Exploring a minibinder against methyl-accepting chemotaxis protein 4

The target is methyl-accepting chemotaxis protein 4 from Hyphomicrobiales.

Target sequence: MIKSKIAVLLITGLSMAGSTTAFAAERGSADEATAMLDKAVAHYQSAGADTALADFSATDKGWQDRDLYVFCFDDAGVTVAHGANAKLIGRDLSGLKDADGKEFVMELVSTGKSGGGWVDYRWPNPVSKKIEPKSSVVKSAGDHICGVGIYK

Starting minibinder sequence: EQSFTIEELIEILYLARKEGDKNLFELAKIFLMMVYGMSDEEIERRLRRYERYAERHERRRGRHGGRRQ

The predicted pose of the binder on its target:
């Protein structure tokens, strides 16, 4: 029956080699993620926070490209923009652990506040419909931390 | 590589709530929202439906020894 599926979700975290080899047409690259993030930060600066965050979360403003999307957090780890699903906005993810038990949200926030960089974690891929290794580049955008991730 | 159906994720939500595993509950909910486009409201409706089904099966199994699919 289905009751063993809790173990499957947790075992996905234990299956360290669970990466799917991406077809190039379906997956964003690290360079593309960095370019999208730079464009997002520039948009945030020019349009202002409220407009930019709404645009990143909207499906019709050009902020989704294959598996690339923008997400943003406030300093407390609350989602303020999410290109894969705007319904995540307002959720406090600060204590969330990924499938490997990593508290990755506050690492994303602290990395973005410390001059930016890449953070690795495991996350649902909206294209493949699986939990996959993800690496996200993050930067500060005003009082927020924004990022774009790639699925490895 | 594991993919999950909506039905499997709803069962995972039920079991996570029953066991008090808040992190698993949130991960399964996020999966439903990101991958299947479900709202909190839709997820709650499906979870409530599953809970009623699961409670009926639990009562039947406890009293009649029946097996249900």
């Amino acid at each position: 029956m289905i009751k063993s599926k809790i173990a499957v979700l947790l075992i996905t975290g234990l299956s360290m080699a669970g990466s799917t080899t991406a077809f190039a047409a379906e997956r964003g690259s690290a360079d593309e993620a960095t370019a999208m993030l730079d464009k997002a930060v520039a948009h945030y600066q020019s349009a202002g926070a409220d407009t930019a965050l709404a645009d990143f979360s909207a499906t019709d403003k050009g902020w989704q490209d294959r598996d690339l999307y923008v997400f943003c957090f406030d300093d407390a780890g609350v989602t303020v923009a999410h290109g894969a699903n705007a319904k995540l906005i307002g959720r406090d993810l600060s204590g969330l652990k990924d499938a490997d038990g990593k508290e990755f949200v506050m690492e994303l926030v602290s990395t973005g506040k410390s001059g930016g960089g890449w953070v690795d974690y495991r996350w649902p891929n909206p294209v493949s419909k699986k939990i996959e290794p993800k690496s996200s580049v993050v930067k500060s955008a005003g009082d927020h931390i924004c990022g774009v991730g790639i699925y490895k | 590589e594991q993919s999950f159906t909506i039905e499997e994720l709803i069962e995972i939500l039920y079991l996570a709530r029953k066991e008090g595993d808040k992190n698993l509950f949130e991960l399964a909910k996020i999966f439903l929202m990101m991958v299947y486009g479900m709202s909190d409201e839709e997820i709650e409706r499906r979870l409530r439906r599953y809970e009623r089904y699961a409670e009926r099966h639990e009562r039947r199994r406890g009293r009649h020894g029946g097996r249900r699919q």

All structures and changes in binding described here are computed predictions, and none has been checked by experiment.

What does K18M do to the starting design? K18 sits in the binder's first helix and has no lasting contact with the target. Predicted affinity is essentially unchanged. Methionine finds no partner either, so the lost positive charge probably matters little. The starting design remains the parent sequence, meaning the best design so far, on which each step builds.

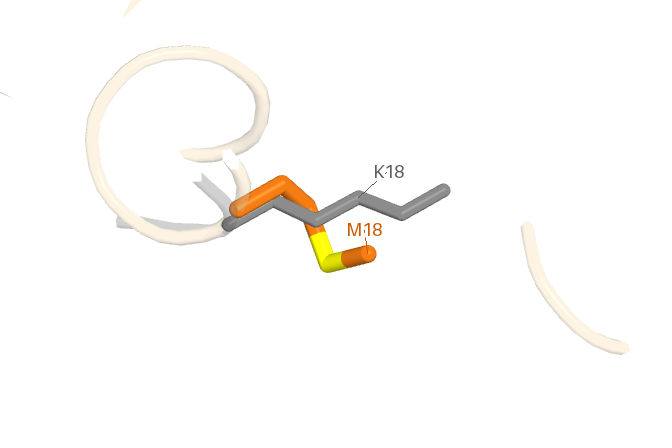
K18M, with the old side chain gray and the new one orange; target residues, blue in close-ups, are too distant to appear here. Throughout, dashed lines are the polar contacts of just the one model drawn; some don't hold up in repeat predictions, and the text doesn't count them.

How does E1H fare at the binder's N terminus, where the glutamate rests against target K130? The replacement is predicted to be tolerated, without a clear gain, and is not kept. Histidine still touches K130 and adds a backbone hydrogen bond to it, while binder I30 picks up target L88. A bond at a chain end, which is often mobile, may be worth little.

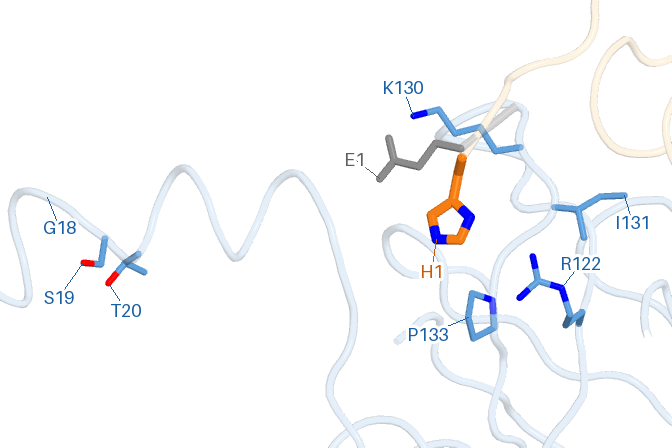
E1H, with nearby target residues including R122, K130, I131 and P133.

What happens with L15D, which puts a charge in place of a first-helix leucine lying against target I6? Predicted affinity holds about level, and the parent sequence stays. Aspartate has no consistent contact with the target, and binder I30 again gains target L88. The hydrophobic contact with I6 appears to be dispensable.

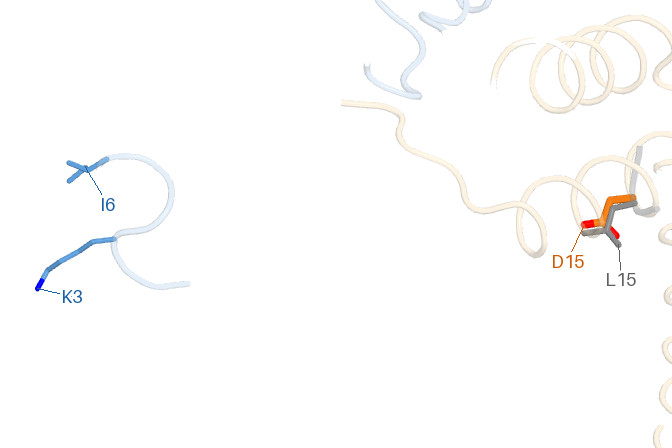
L15D beside target K3 and I6.

What about M34A in the binder's second helix? The methionine nestles against target H82, L88 and W123. Predicted affinity falls, so M34 is retained. The calculation cannot place the alanine variant reliably, which leaves no new contacts to inspect. A plausible reading is that a lone methyl group is too small to cover this aromatic and aliphatic patch.

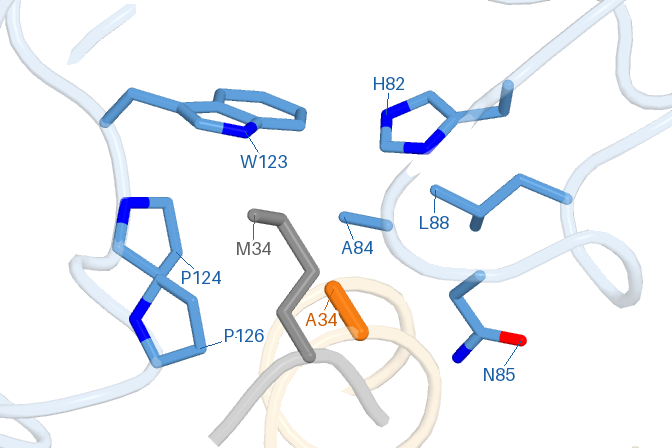
M34A among target residues including H82, L88, W123 and P124.

How does the design respond to I30V, one helical turn away, where isoleucine touches target W123? The calculation has no real preference, and isoleucine stays. Valine is a carbon smaller but still reaches W123. Both side chains are hydrophobic and branch next to the backbone, which probably lets them do the same job against the tryptophan ring.

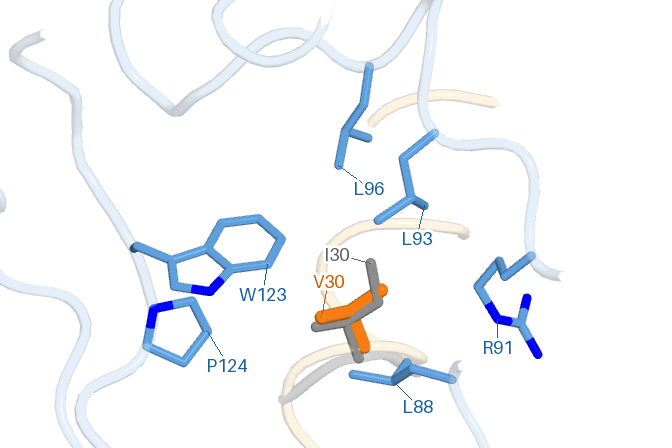
I30V with target L88, R91, L93, L96, W123 and P124.

What follows from E8L in the first helix? Binder E8 lies against target K5 and forms a salt bridge with it. Predicted affinity is about the same, and the replacement is set aside. Leucine loses the salt bridge and gains no stable contact in return. Ion pairs that compete with water often contribute little, and this may be one of them.

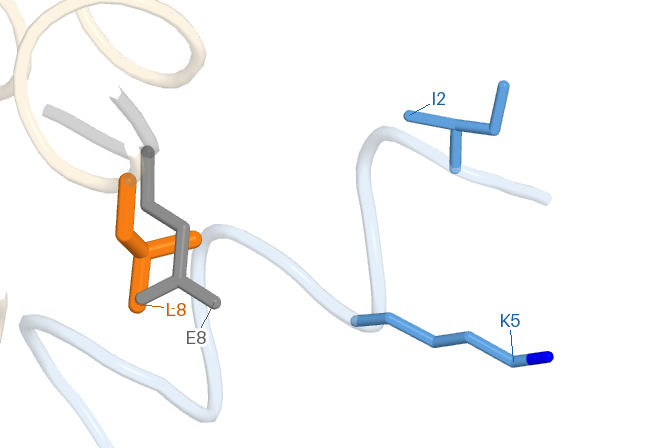
E8L near target I2 and K5.

What is the effect of I12L, which moves the branch point of a first-helix side chain touching target L9? It is predicted to be tolerated, leaving the parent sequence as it is. Leucine reaches target I6 as well as L9, and binder I30 gains target L88. Together with L15D and E8L, this step suggests that contacts with the target's N-terminal stretch carry little weight.

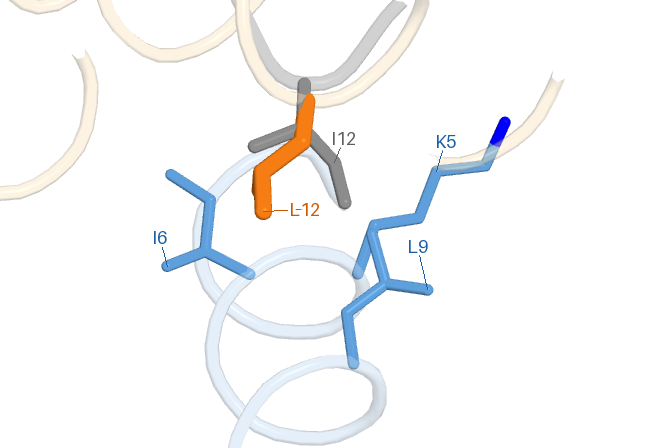
I12L alongside target K5, I6 and L9.

Where does F4P lead? F4, in the binder's opening loop, leans on target V8 and L9. Predicted affinity rises, and this variant becomes the parent sequence. Proline gives up those contacts and only grazes target K129, but binder S3 gains a hydrogen bond to the K129 backbone, and binder M34 now reaches target P124. The benefit may therefore be indirect: proline restricts the backbone and could hold the loop in a shape that suits its neighbor.

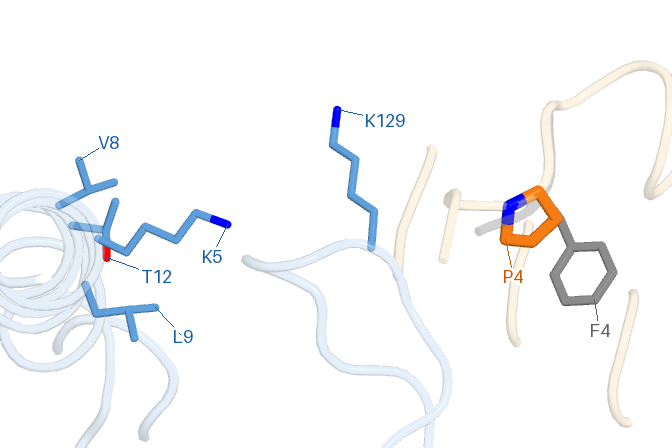
F4P with target K5, V8, L9, T12 and K129.

What does V35L bring to the second helix, where valine sits against target K129? Predicted affinity falls sharply, and valine stays. Leucine actually touches more of the target, spanning P124, K129, K130 and I131, and binder P4, L24 and F31 find new partners. However, binder E1 loses a backbone hydrogen bond to target K130, and binder S3 and F31 no longer rest against K129. The extra bulk seems to push the binder into a less suitable position.

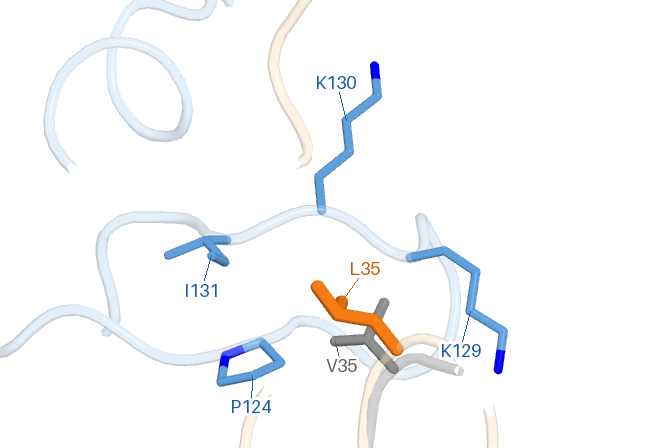
V35L near target P124, K129, K130 and I131, with the old binder overlaid on the new pose.

How does R17K turn out, at a first-helix position with no persistent target contact? Predicted affinity hardly moves, so arginine is kept. Lysine preserves the positive charge and likewise stays out of the interface, which probably explains the indifference.

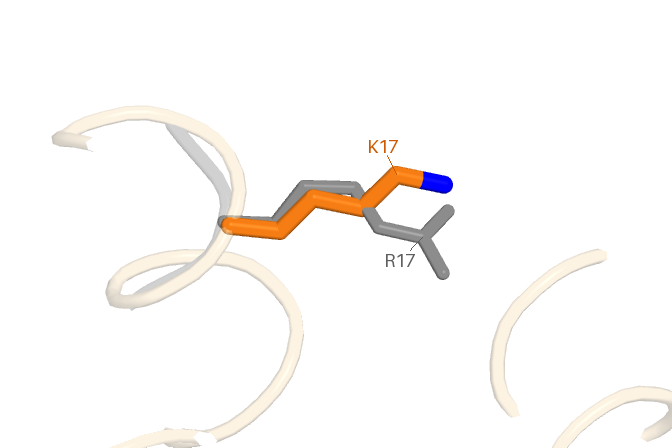
R17K, with the old binder overlaid on the new pose and no target residue near enough to show.

What comes of F31Y, which adds a hydroxyl to a second-helix ring lying against target P124, K129, K130 and I131? The calculation strongly disfavors it, and F31 remains. Tyrosine forms a hydrogen bond to the K129 backbone, but of the ring's packing only the contact with I131 survives. Binder S3 also loses its packing against K129. Accommodating the hydroxyl probably displaces the ring, trading a broad nonpolar fit for a bond that does not repay the loss.

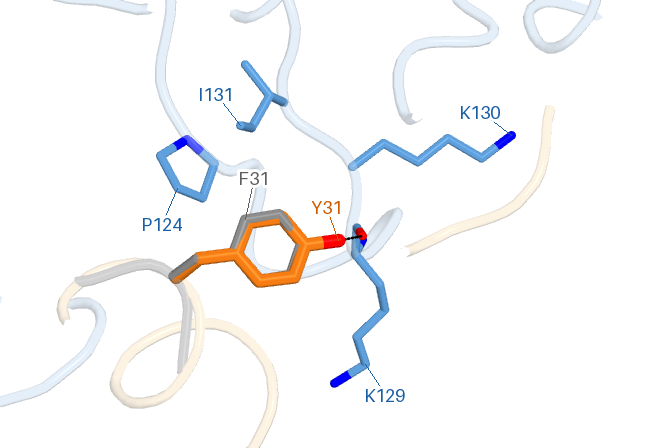
F31Y with target P124, K129, K130 and I131, the old binder superimposed on the new pose.

What happens with M34I? In the current parent sequence, this methionine touches target H82, L88, W123 and P124. Predicted affinity is much higher, and M34I joins F4P in the parent sequence. Isoleucine keeps all those partners and adds target A84 and P126. Elsewhere, binder L27 gains target D98, and binder M38 makes a backbone hydrogen bond to target N85. Taken with the alanine result, this suggests that the site needs hydrophobic bulk and is filled better by a compact, branched side chain than by a long, flexible one.

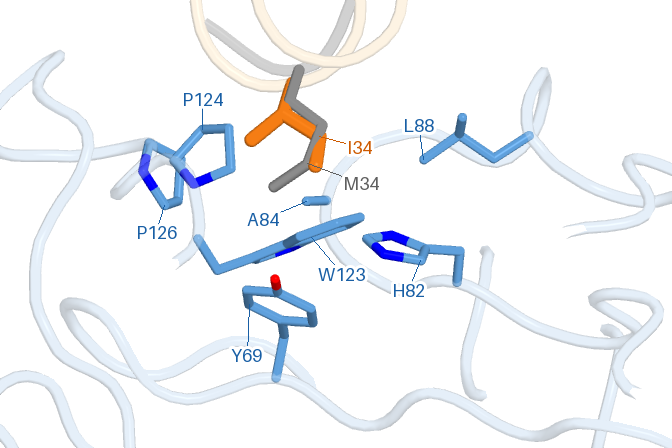
M34I among target Y69, H82, A84, L88, W123, P124 and P126.

How does I12V fare? By this step, binder I12 in the first helix no longer has a regular partner on the target. The replacement is predicted to be tolerated but is not carried forward. Valine has no such partner either, and the similar results for isoleucine, leucine and valine suggest that exact shape matters little here.

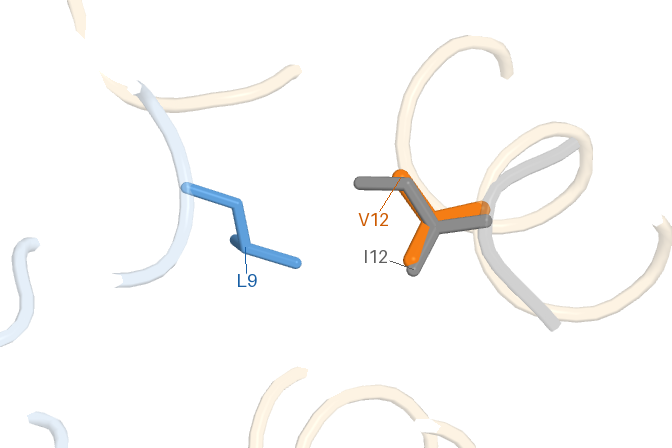
I12V near target L9, with the old binder overlaid on the new pose.

What about S39P, in the loop between the binder's second and third helices, where serine touches target K87? It is predicted to be damaging, and serine stays. Proline loses the contact with K87, and the backbone hydrogen bond between binder M38 and target N85 disappears too. Its ring may prevent this loop from taking the shape those interactions require.

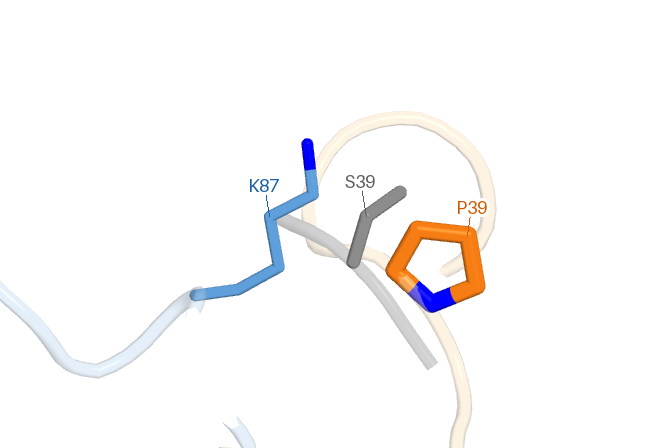
S39P beside target K87.

What does M38L do next door, where the binder's methionine makes that backbone hydrogen bond to target N85? Predicted affinity is much the same, and the parent sequence stands. Leucine maintains the bond. Because the interaction runs through the main chain, either side chain can presumably support it.

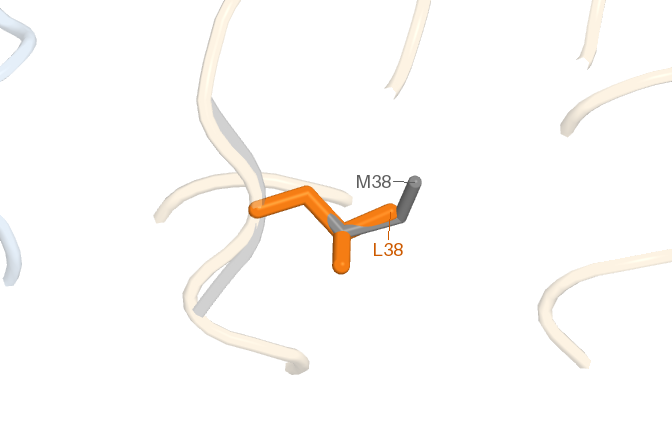
M38L, with the old binder superimposed on the new pose and no target residue close enough to draw.

How does the second helix take L27Y? The binder's leucine lies against target L96 and D98. The calculation neither favors nor disfavors the replacement, so leucine is retained. Tyrosine keeps both partners, reaches target W123 and I131, and donates a hydrogen bond to the backbone of target R122, while binder I30 gains target L88. There appears to be room for a ring, but the contacts do not explain why it brings no predicted benefit.

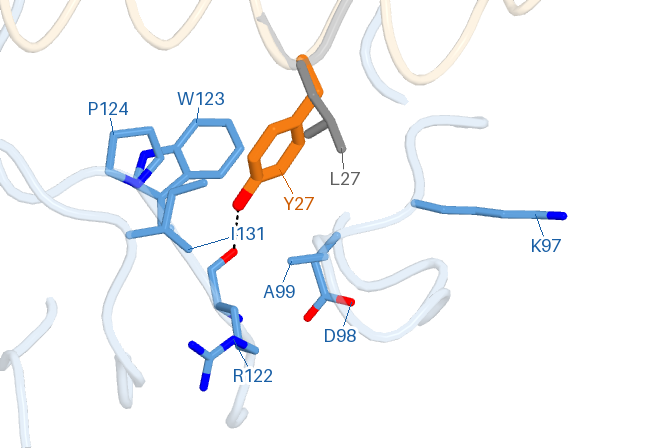
L27Y with target residues including D98, R122, W123 and I131.

What is the effect of N23Q? This second-helix asparagine touches target K97 and forms a hydrogen bond to its backbone. Predicted affinity is lower, and N23 stays. Glutamine keeps both interactions and adds a hydrogen bond to the backbone of target G95. Meanwhile, binder I30 gains target L96 and binder L27 loses target D98. The longer side chain may satisfy its bonds only by nudging the helix out of its preferred position.

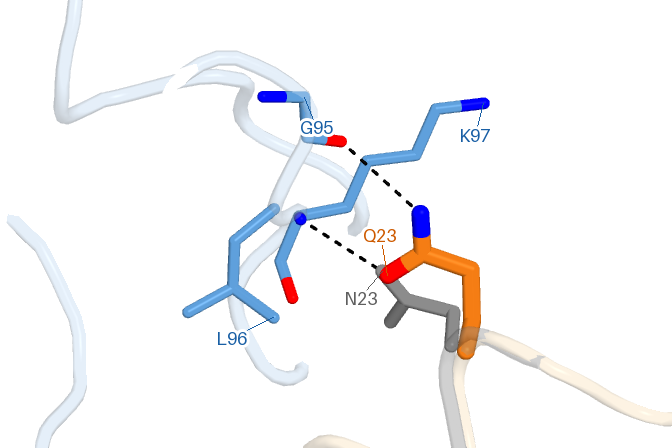
N23Q with target G95, L96 and K97, the old binder overlaid on the new pose.

Where does M33Q lead? Binder M33, in the second helix, rests on target K87 and L88 and makes a backbone hydrogen bond to target N85. The replacement is disfavored by the calculation and is dropped. Glutamine keeps the N85 bond and adds a hydrogen bond to target R91, but gives up the packing. Hydrogen bonds from binder S3 to target S128 and from binder M38 to N85 are also lost. Nonpolar contact seems more useful here than an extra polar link.

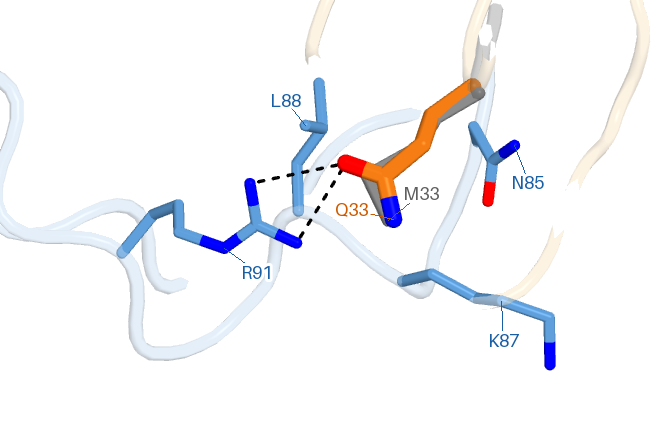
M33Q near target N85, K87, L88 and R91, with the old binder superimposed on the new pose.

What comes of N23E, which puts a negative charge where the binder's asparagine touches target K97 and bonds to its backbone? Predicted affinity falls steeply, and the parent sequence is unchanged. Glutamate still touches K97 and forms a salt bridge with it, but the hydrogen bond to the backbone is gone. Binder L27 trades target L96 and D98 for A99, binder I30 gains L96, and binder I34 loses target H82. Glutamate shares glutamine's extra length and also lacks an amide hydrogen to donate, which may explain why it fares worse still.

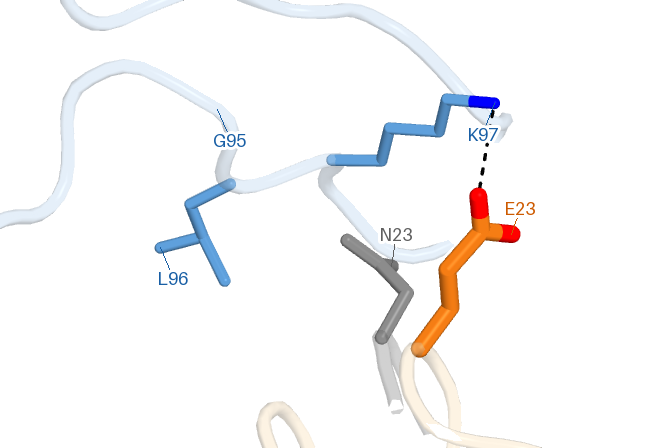
N23E beside target G95, L96 and K97.

The best design overall carries F4P and M34I. Its predicted affinity is much higher than that of the starting design, and its interface is modelled with confidence.

Final sequence: EQSPTIEELIEILYLARKEGDKNLFELAKIFLMIVYGMSDEEIERRLRRYERYAERHERRRGRHGGRRQ

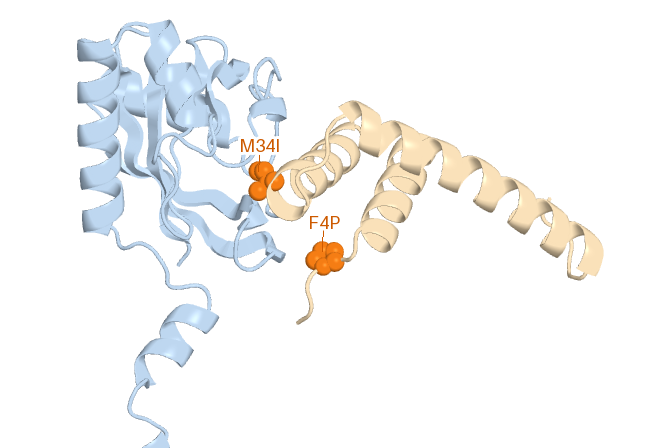
The whole final complex, with the target pale blue, the binder pale orange and the side chains changed by F4P and M34I as orange spheres.

The predictions favor a binder whose second helix carries the interface. Position 34 does best with isoleucine among the residues tried, placing branched hydrophobic bulk against target H82, L88, W123 and their neighbors. Around it, the calculation prefers phenylalanine to tyrosine at binder position 31, valine to the larger leucine at 35, and methionine to polar glutamine at 33. Position 23 favors asparagine, a short amide that can bond to the backbone of target K97. Binder positions 27 and 30 are more forgiving, accepting tyrosine and valine respectively. Binder E26 and D40 form salt bridges with target R91, though no step tests their worth.

In the binder's loops, proline is favored at position 4, where it may help S3 meet the target backbone, and disfavored at 39. The first helix is indifferent to every replacement tried. The predictions argue against shrinking position 34, crowding 35, lengthening or adding negative charge to 23, and giving up nonpolar fit at 31 or 33 for the sake of a new hydrogen bond.